The target, a helix-turn-helix domain protein (possibly just one domain of it): MERKTQCDYILDYIMEFGSITTFEAFTEIGCTRLASRICDLKKRGYSFLKQFETRKNRYGQPVSYIRYTLIDKAGENI

The starting binder, a 118-residue nanobody: EVQLVESGGGLVQPGGSLRLSCTASGMDSSIDTMGWYRQAPGNQRELAATILLDILTKYADSVKGRFTISRDKNTVYLQMNSLKPEDTAVYYCHLKRILRGRGSEDYWGQGTQVTVSS

Co-folded model of the target and the binder:
Amino acid sequence: MERKTQCDYILDYIMEFGSITTFEAFTEIGCTRLASRICDLKKRGYSFLKQFETRKNRYGQPVSYIRYTLIDKAGENI
Amino acid sequence: EVQLVESGGGLVQPGGSLRLSCTASGMDSSIDTMGWYRQAPGNQRELAATILLDILTKYADSVKGRFTISRDKNTVYLQMNSLKPEDTAVYYCHLKRILRGRGSEDYWGQGTQVTVSS
């Protein structure tokens, strides 16, 4: 049985849901360094749209996290 | 409303080839997967092949190396080579529209019969 990497789990998640956030990567996969894994995936030829999402923590303070959405090369932006 | 129109099924001898196509209408600019599930008599419907956008593919182990999924916008194609009798099934076009918040909407075609027989 071949062992799956964190990049493999991220691709499985994206296959199902189209995108992944920093929060989802930690809670669903246990990945604490999503940005590094996204960089690894970009080197493999994948492209992503990067968007910030904001929510409040239990103390009412706004916190931001990133959503990475898989896109084709034609949709790649700055 | 999303509608799926399938074509390309039929009767073929073992070792032969068929190409299925499916065109979706009524789509918006959402992220989605398209592909095919198949169902043989007495069995549950199972995934054969699916593709997210035109990038990320997934195949059942039983068809890897023989089937190739590809996509051009709202039309998905399944090239089926080296067909075997066990590939005999009704093939249903499937579209999954991925929603924010991990929800999805699923749409199915009417199915097209593929029969591999001598």

The site had two neighbouring patches. The nanobody's CDR2 loop lay against a largely hydrophobic one, formed by the target's helical Leu11, Ile14 and Met15, its strand residue Leu70, and Tyr46 and Ile71 in loops, with acidic Asp72 alongside. CDR3 reached the other, around the target's helical Glu16, Phe17 and Glu28.

All structures and binding outcomes here came from computation, and none was measured. Numbering runs sequentially along each chain rather than by an antibody scheme. Every substitution was in the nanobody, and each step was built on and compared with the current lead, the best design up to that point.

The first step, Leu53Tyr in CDR2, was predicted to destabilize the complex. The leucine had rested against the target's Leu70 and Ile71, while the tyrosine variant could not be placed reliably. A rigid aromatic ring may have been too bulky there.

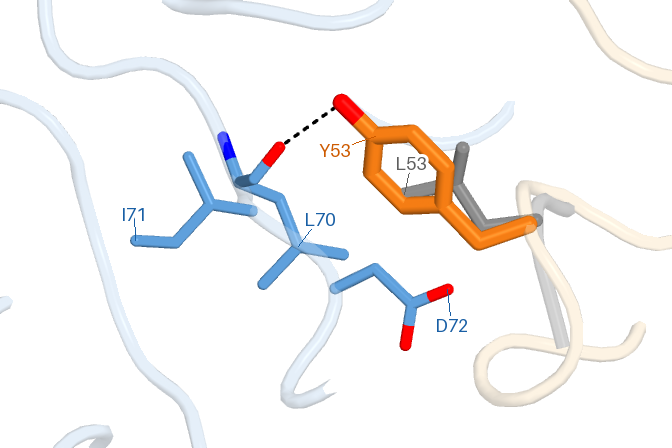
Leu53Tyr near the target's Leu70, Ile71 and Asp72, with the old side chain gray, the new one orange and target residues blue. Only one of the repeated predictions is pictured each time, with dashes for its possible hydrogen bonds; the discussion ignores those that don't recur across predictions.

With Ile51Val/Ile55Trp/Ile98Trp/Arg102Lys, the modelled interaction got weaker. Ile51 had only grazed the target's Met15, but Ile55 had packed against Tyr46, Leu70 and Asp72. In CDR3, Ile98 and Arg102 had both leaned on the target's Phe17, and the arginine had formed a salt bridge with Glu28. No dependable pose emerged to show which substitution mattered.

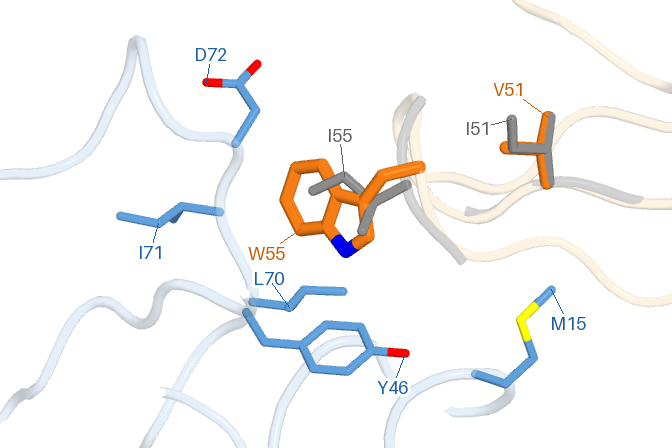
Ile55Trp and Ile51Val laid onto the earlier pose, near the target's Met15, Tyr46, Leu70 and Asp72.

Ile55Trp on its own was predicted to destabilize the complex, again leaving the binding position uncertain. Tryptophan is much larger than isoleucine, and probably could not fit the same space beside the target's Tyr46 and Leu70.

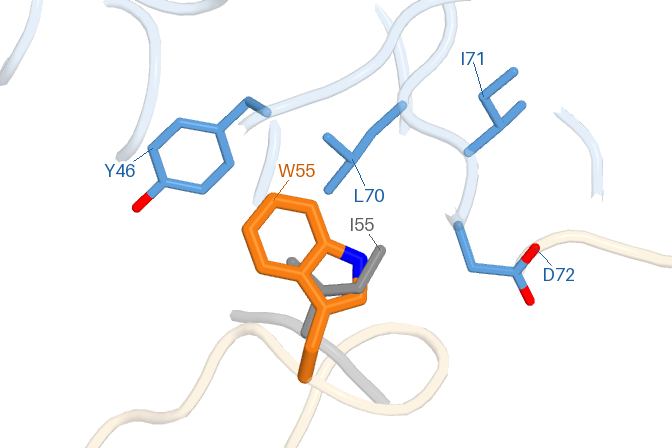
Ile55Trp laid onto the earlier pose, beside the target's Tyr46, Leu70, Ile71 and Asp72.

Arg102Tyr weakened the modelled interaction and gave no trustworthy pose. Arginine could both lie against the target's Phe17 and pair its positive charge with Glu28. Tyrosine might manage the packing, but it cannot form that salt bridge.

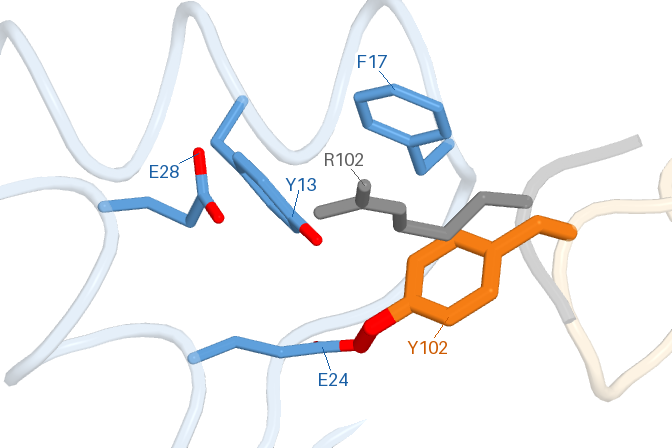
Arg102Tyr with the target's Tyr13, Phe17, Glu24 and Glu28.

Asp28Ile/Asp54Glu was predicted to stabilize the complex and became the current lead. Position 28, in CDR1, made no lasting contact before or after. Asp54 had held its negative charge close to the target's Asp72, whereas the longer glutamate only brushed Asp72 and Asn77, perhaps easing the repulsion. Elsewhere, the nanobody's Ile31 settled against the target's Gly18, and Arg102 gained a hydrogen bond to Tyr13. Neither substitution was tested alone, so the gain belonged to the pair.

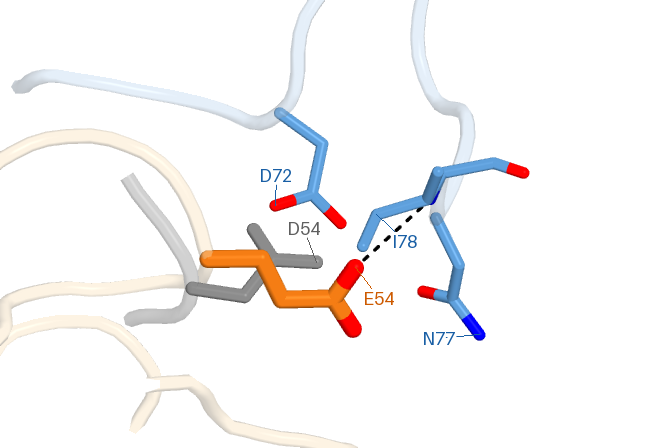
Asp54Glu near the target's Asp72, Asn77 and Ile78.

Ile51Asn/Leu52Phe/Glu54Gln/Arg102Ile made the modelled interaction far weaker, with no reliable placement. Positions 51 and 54 had been marginal contacts, but Leu52 had nestled among the target's Ile14, Met15 and Leu70. Crowding there, or the loss of Arg102's polar contacts, could explain the drop.

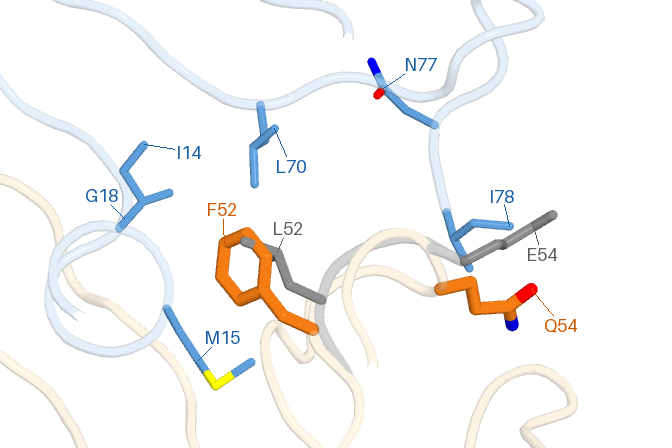
Leu52Phe and Glu54Gln with target residues including Ile14, Met15, Leu70 and Asn77.

Thr50Ala, in CDR2, was predicted to destabilize the complex. Threonine had packed against the target's Met15, which the shorter alanine scarcely reached. The nanobody's Thr33 gained a hydrogen bond to the Met15 backbone, but Ile31 lost its contact with the target's Gly18, and Ile55 its contact with Tyr46. Thr50 seemed to help seat the wider interface.

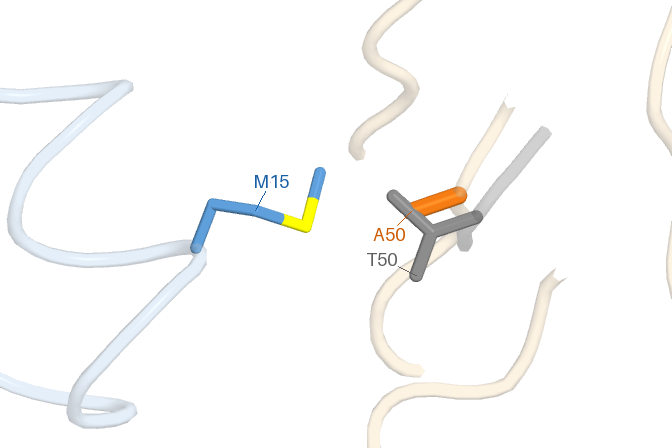
Thr50Ala beside the target's Met15.

The modelled interaction weakened with Ile55Val. Both side chains packed against the target's Tyr46, so the contacts did not explain the difference. Taken with the tryptophan result, it suggested a preference for a side chain of about isoleucine's size.

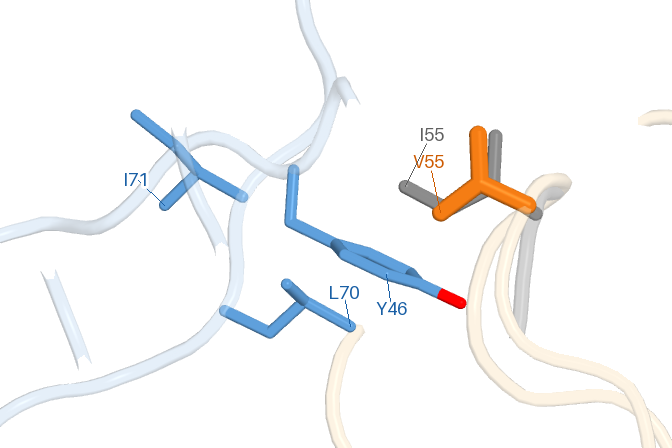
Ile55Val with the target's Tyr46, Leu70 and Ile71.

Leu56Gln was predicted to destabilize the complex severely, and no credible pose remained. This CDR2 leucine had sat among the target's Leu11, Met15, Tyr46 and Leu70. Glutamine is similar in size but polar, and burying its amide among such nonpolar surfaces would probably be costly.

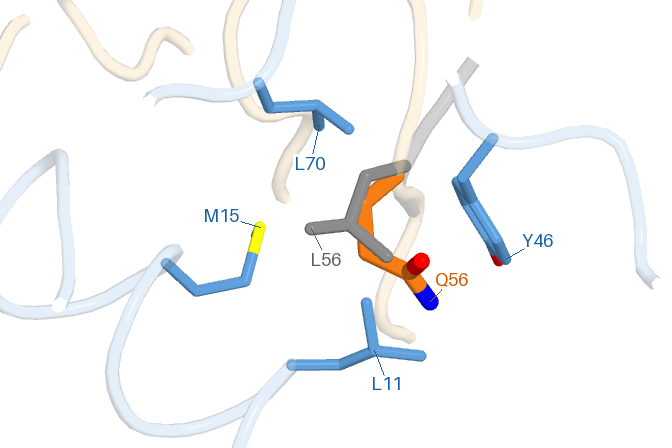
Leu56Gln laid onto the earlier pose, among the target's Leu11, Met15, Tyr46 and Leu70.

Thr50Asp/Leu53Met/Leu56Trp/Arg102Asn left the modelled interaction much weaker and the pose unresolved. It put a charge where threonine had met the target's Met15, altered the side chain on Leu70, Ile71 and Asp72, enlarged the well-enclosed Leu56, and removed the charge that had paired with the target's Glu28. Any of these could have contributed.

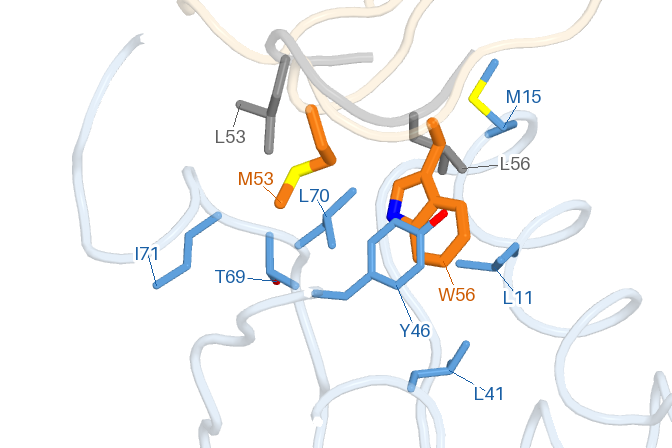
Leu56Trp and Leu53Met laid onto the earlier pose, near target residues including Leu11, Met15, Tyr46, Leu70 and Ile71.

Ile31Asn/Leu53Gln/Lys58Arg/Ile98Phe strengthened the modelled interaction and took over as the current lead. Where Ile31 had simply touched the target's Gly18, asparagine hydrogen-bonded to its backbone and packed against Thr69. Gln53 kept leucine's packing on the target's Leu70 and Ile71 and added a hydrogen bond to the Leu70 backbone. Unlike the glutamine tried at 56, it evidently had a polar partner within reach.

In the same design, Arg58 in CDR2 kept lysine's contact with the target's Met15 and added a salt bridge to Asp12. Phe98 spread across the target's Glu16, Phe17 and Gly18, where isoleucine had met only Phe17. The nanobody's Lys96, in CDR3, stopped packing against Glu16 but kept a hydrogen bond to its backbone. Each substitution offered something plausible, though none could be credited individually.

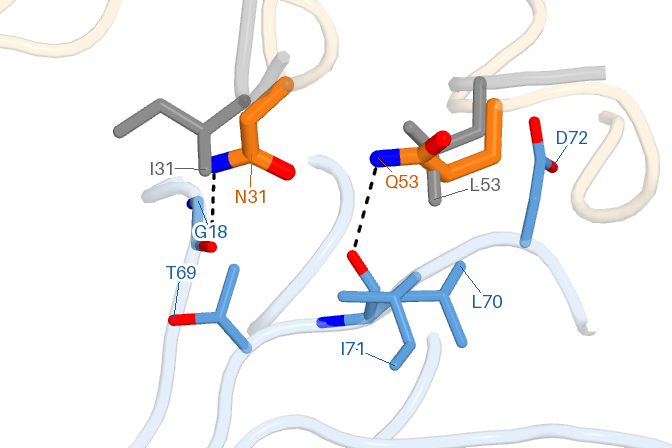
Leu53Gln and Ile31Asn with the target's Gly18, Thr69, Leu70, Ile71 and Asp72.

Ile51Leu/Leu52Ser/Leu56Ile/Arg102Ser was predicted to destabilize the complex greatly, and the variant could not be positioned with confidence. Ile51 had hardly engaged the target, so the other changes were likelier causes. Serine could replace neither Leu52's hydrophobic bulk nor Arg102's reach and charge, and isoleucine branches differently from the leucine that had fitted at 56.

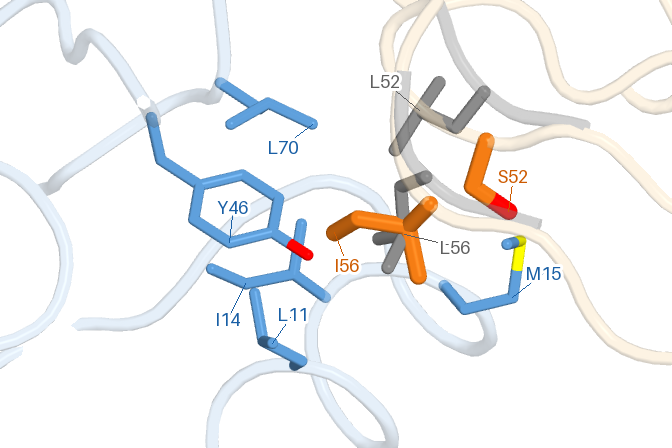
Leu56Ile and Leu52Ser laid onto the earlier pose, with the target's Leu11, Ile14, Met15, Tyr46 and Leu70.

After Ser30Leu/Ile51Phe/Glu54His/Thr57Ala, the modelled interaction was far weaker. Position 30 stayed out of contact, Phe51 skimmed the target's Met15 as isoleucine had, and Ala57 lost threonine's faint touch on it. Glu54 had lain close to the target's like-charged Asp72 in the current lead, and histidine found no steady partner. The more telling losses were indirect: the nanobody's Asn31 lost its hydrogen bond to the target's Gly18, and Leu52 and Gln53 stopped packing against Leu70. Substitutions at the margins had apparently shifted the loops.

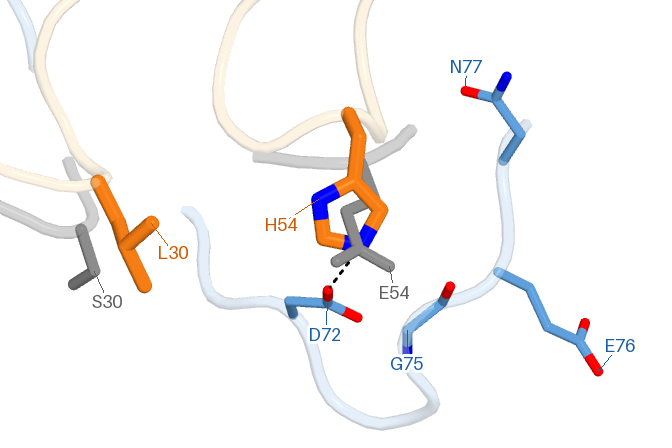
Glu54His and Ser30Leu, with the target's Asp72, Gly75, Glu76 and Asn77.

Leu52Tyr/Glu54Tyr/Lys96Leu/Arg102Val brought a large predicted destabilization and no convincing pose. It removed the charge near the target's Asp72, but also put a bulky ring in Leu52's hydrophobic spot. In CDR3, nonpolar side chains replaced the basic residues that had bonded to the target's Glu16 backbone, Tyr13 and Glu28.

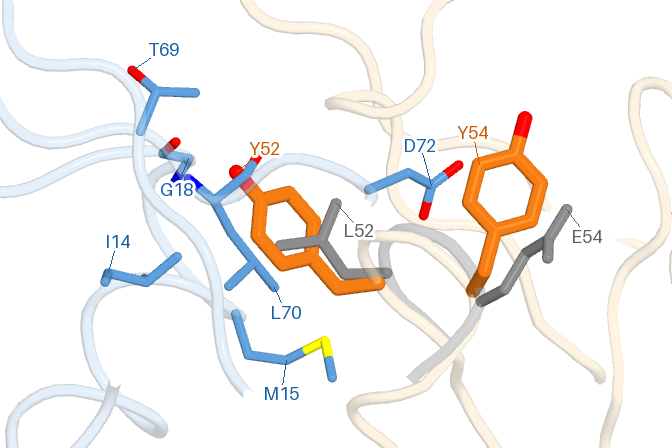
Leu52Tyr and Glu54Tyr laid onto the earlier pose, near target residues including Ile14, Met15, Leu70 and Asp72.

Glu54Ser made the modelled interaction stronger, and this design became the current lead. Glutamate had set one negative charge beside another, while serine hydrogen-bonded to the target's Asp72, through both side-chain and backbone contacts. A small, neutral donor seemed to turn repulsion into attraction. Glutamine, histidine and tyrosine had also removed the charge, but only alongside other substitutions that obscured their effects.

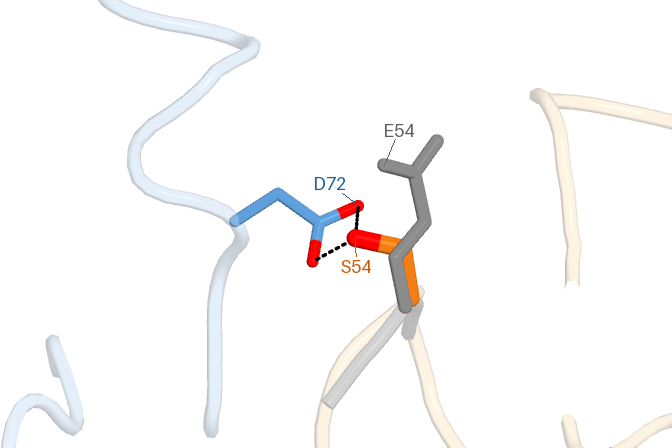
Glu54Ser beside the target's Asp72.

Leu56Tyr/Lys96Tyr was predicted to destabilize the complex heavily, leaving its arrangement in doubt. One tyrosine may have overfilled the space among the target's Leu11, Met15, Tyr46 and Leu70. The other replaced the lysine that had hydrogen-bonded to the target's Glu16 backbone.

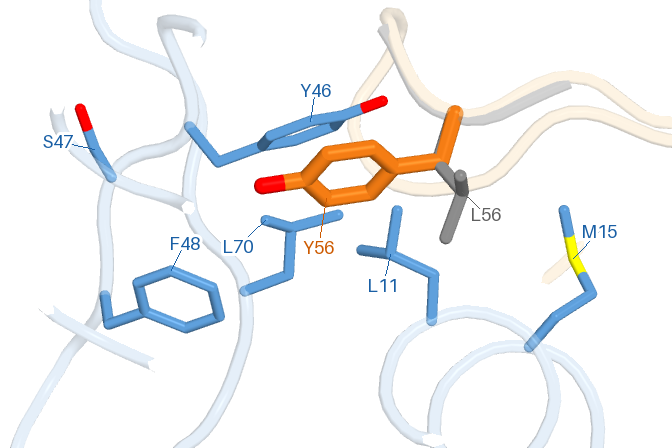
Leu56Tyr laid onto the earlier pose, among target residues including Leu11, Met15, Tyr46 and Leu70.

The modelled interaction became much weaker with Ile55Leu/Arg58Asp/Lys96Asp/Arg102Met, and no firm pose was found. Besides reshaping the contact with the target's Tyr46, this step removed the positive charges facing Asp12, Glu16 and Glu28. Aspartates at 58 and 96 would probably be repelled by that acidic surface.

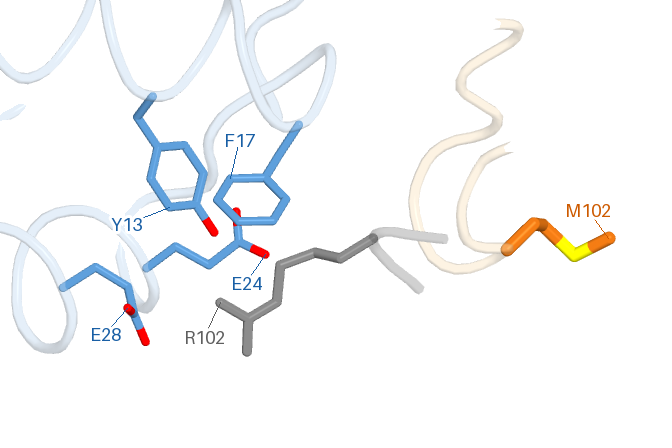
Arg102Met laid onto the earlier pose, with the target's Tyr13, Phe17, Glu24 and Glu28.

Phe98Thr/Arg102Leu was predicted to destabilize the complex substantially. Thr98 still touched the target's Phe17 and hydrogen-bonded to its backbone, but lacked phenylalanine's coverage of Glu16 and Gly18. Leu102 kept none of arginine's contacts. The nanobody's Asn31 lost its bond to the target's Gly18, and Thr50 its packing on Met15. Its Arg100 found a salt bridge to the target's Glu53 but also pressed against like-charged Arg67, a rearrangement that evidently did not compensate.

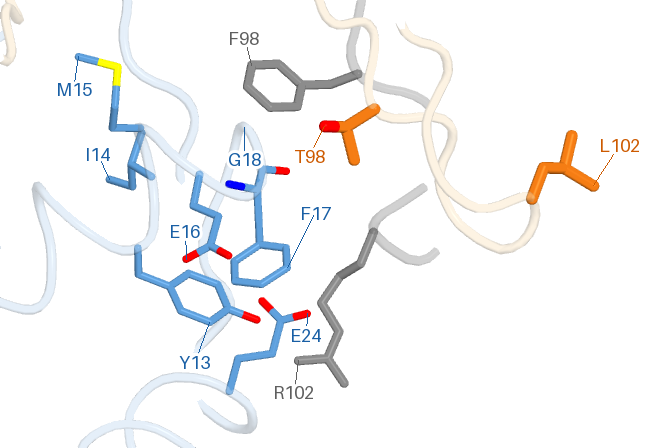
Phe98Thr and Arg102Leu with target residues including Tyr13, Glu16, Phe17 and Gly18.

The best design overall was the one reached with Glu54Ser, which differed from the start by Asp28Ile/Ile31Asn/Leu53Gln/Asp54Ser/Lys58Arg/Ile98Phe. Its modelled interaction was far stronger than the starting nanobody's, although the predicted interface was only moderately confident.

Its sequence: EVQLVESGGGLVQPGGSLRLSCTASGMISSNDTMGWYRQAPGNQRELAATILQSILTRYADSVKGRFTISRDKNTVYLQMNSLKPEDTAVYYCHLKRFLRGRGSEDYWGQGTQVTVSS

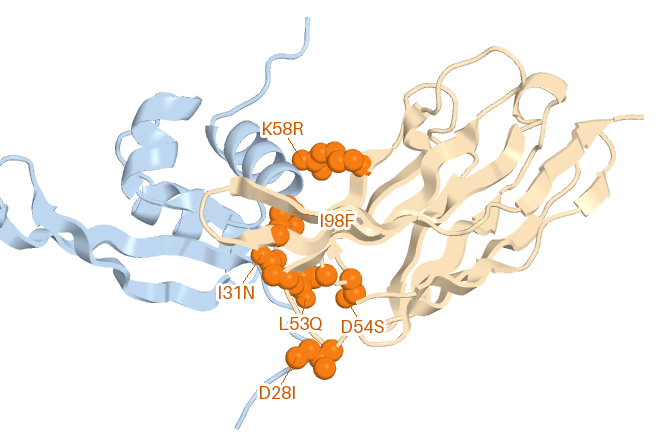
The whole final complex, with the target pale blue, the nanobody pale orange and side chains that differ from the start as orange spheres.

For this target, the predictions favored a closely fitted CDR2 core on the patch around Met15, Tyr46 and Leu70, built from the nanobody's Thr50, Leu52, Ile55 and Leu56. Single substitutions supported threonine over alanine at 50, isoleucine over valine or tryptophan at 55, and above all leucine over polar glutamine at 56. Leu52 was only ever changed in combination.

Around that core, they favored hydrogen-bond donors and positive charges. The nanobody's Ser54 suited the target's Asp72, Arg102 spanned Tyr13, Phe17 and Glu28, and Lys96 held the Glu16 backbone. Asn31 and Gln53 bonding to the target's backbone, Arg58 pairing with Asp12, and aromatic Phe98 lying over Phe17 were favored as a set.

The predictions argued against large aromatics in the CDR2 core or at 53, acidic side chains facing the target's acidic residues, and replacing Arg102, since every design without it fared worse. They also counselled care with positions that hardly touched the target, because changing several at once disrupted modelled contacts elsewhere.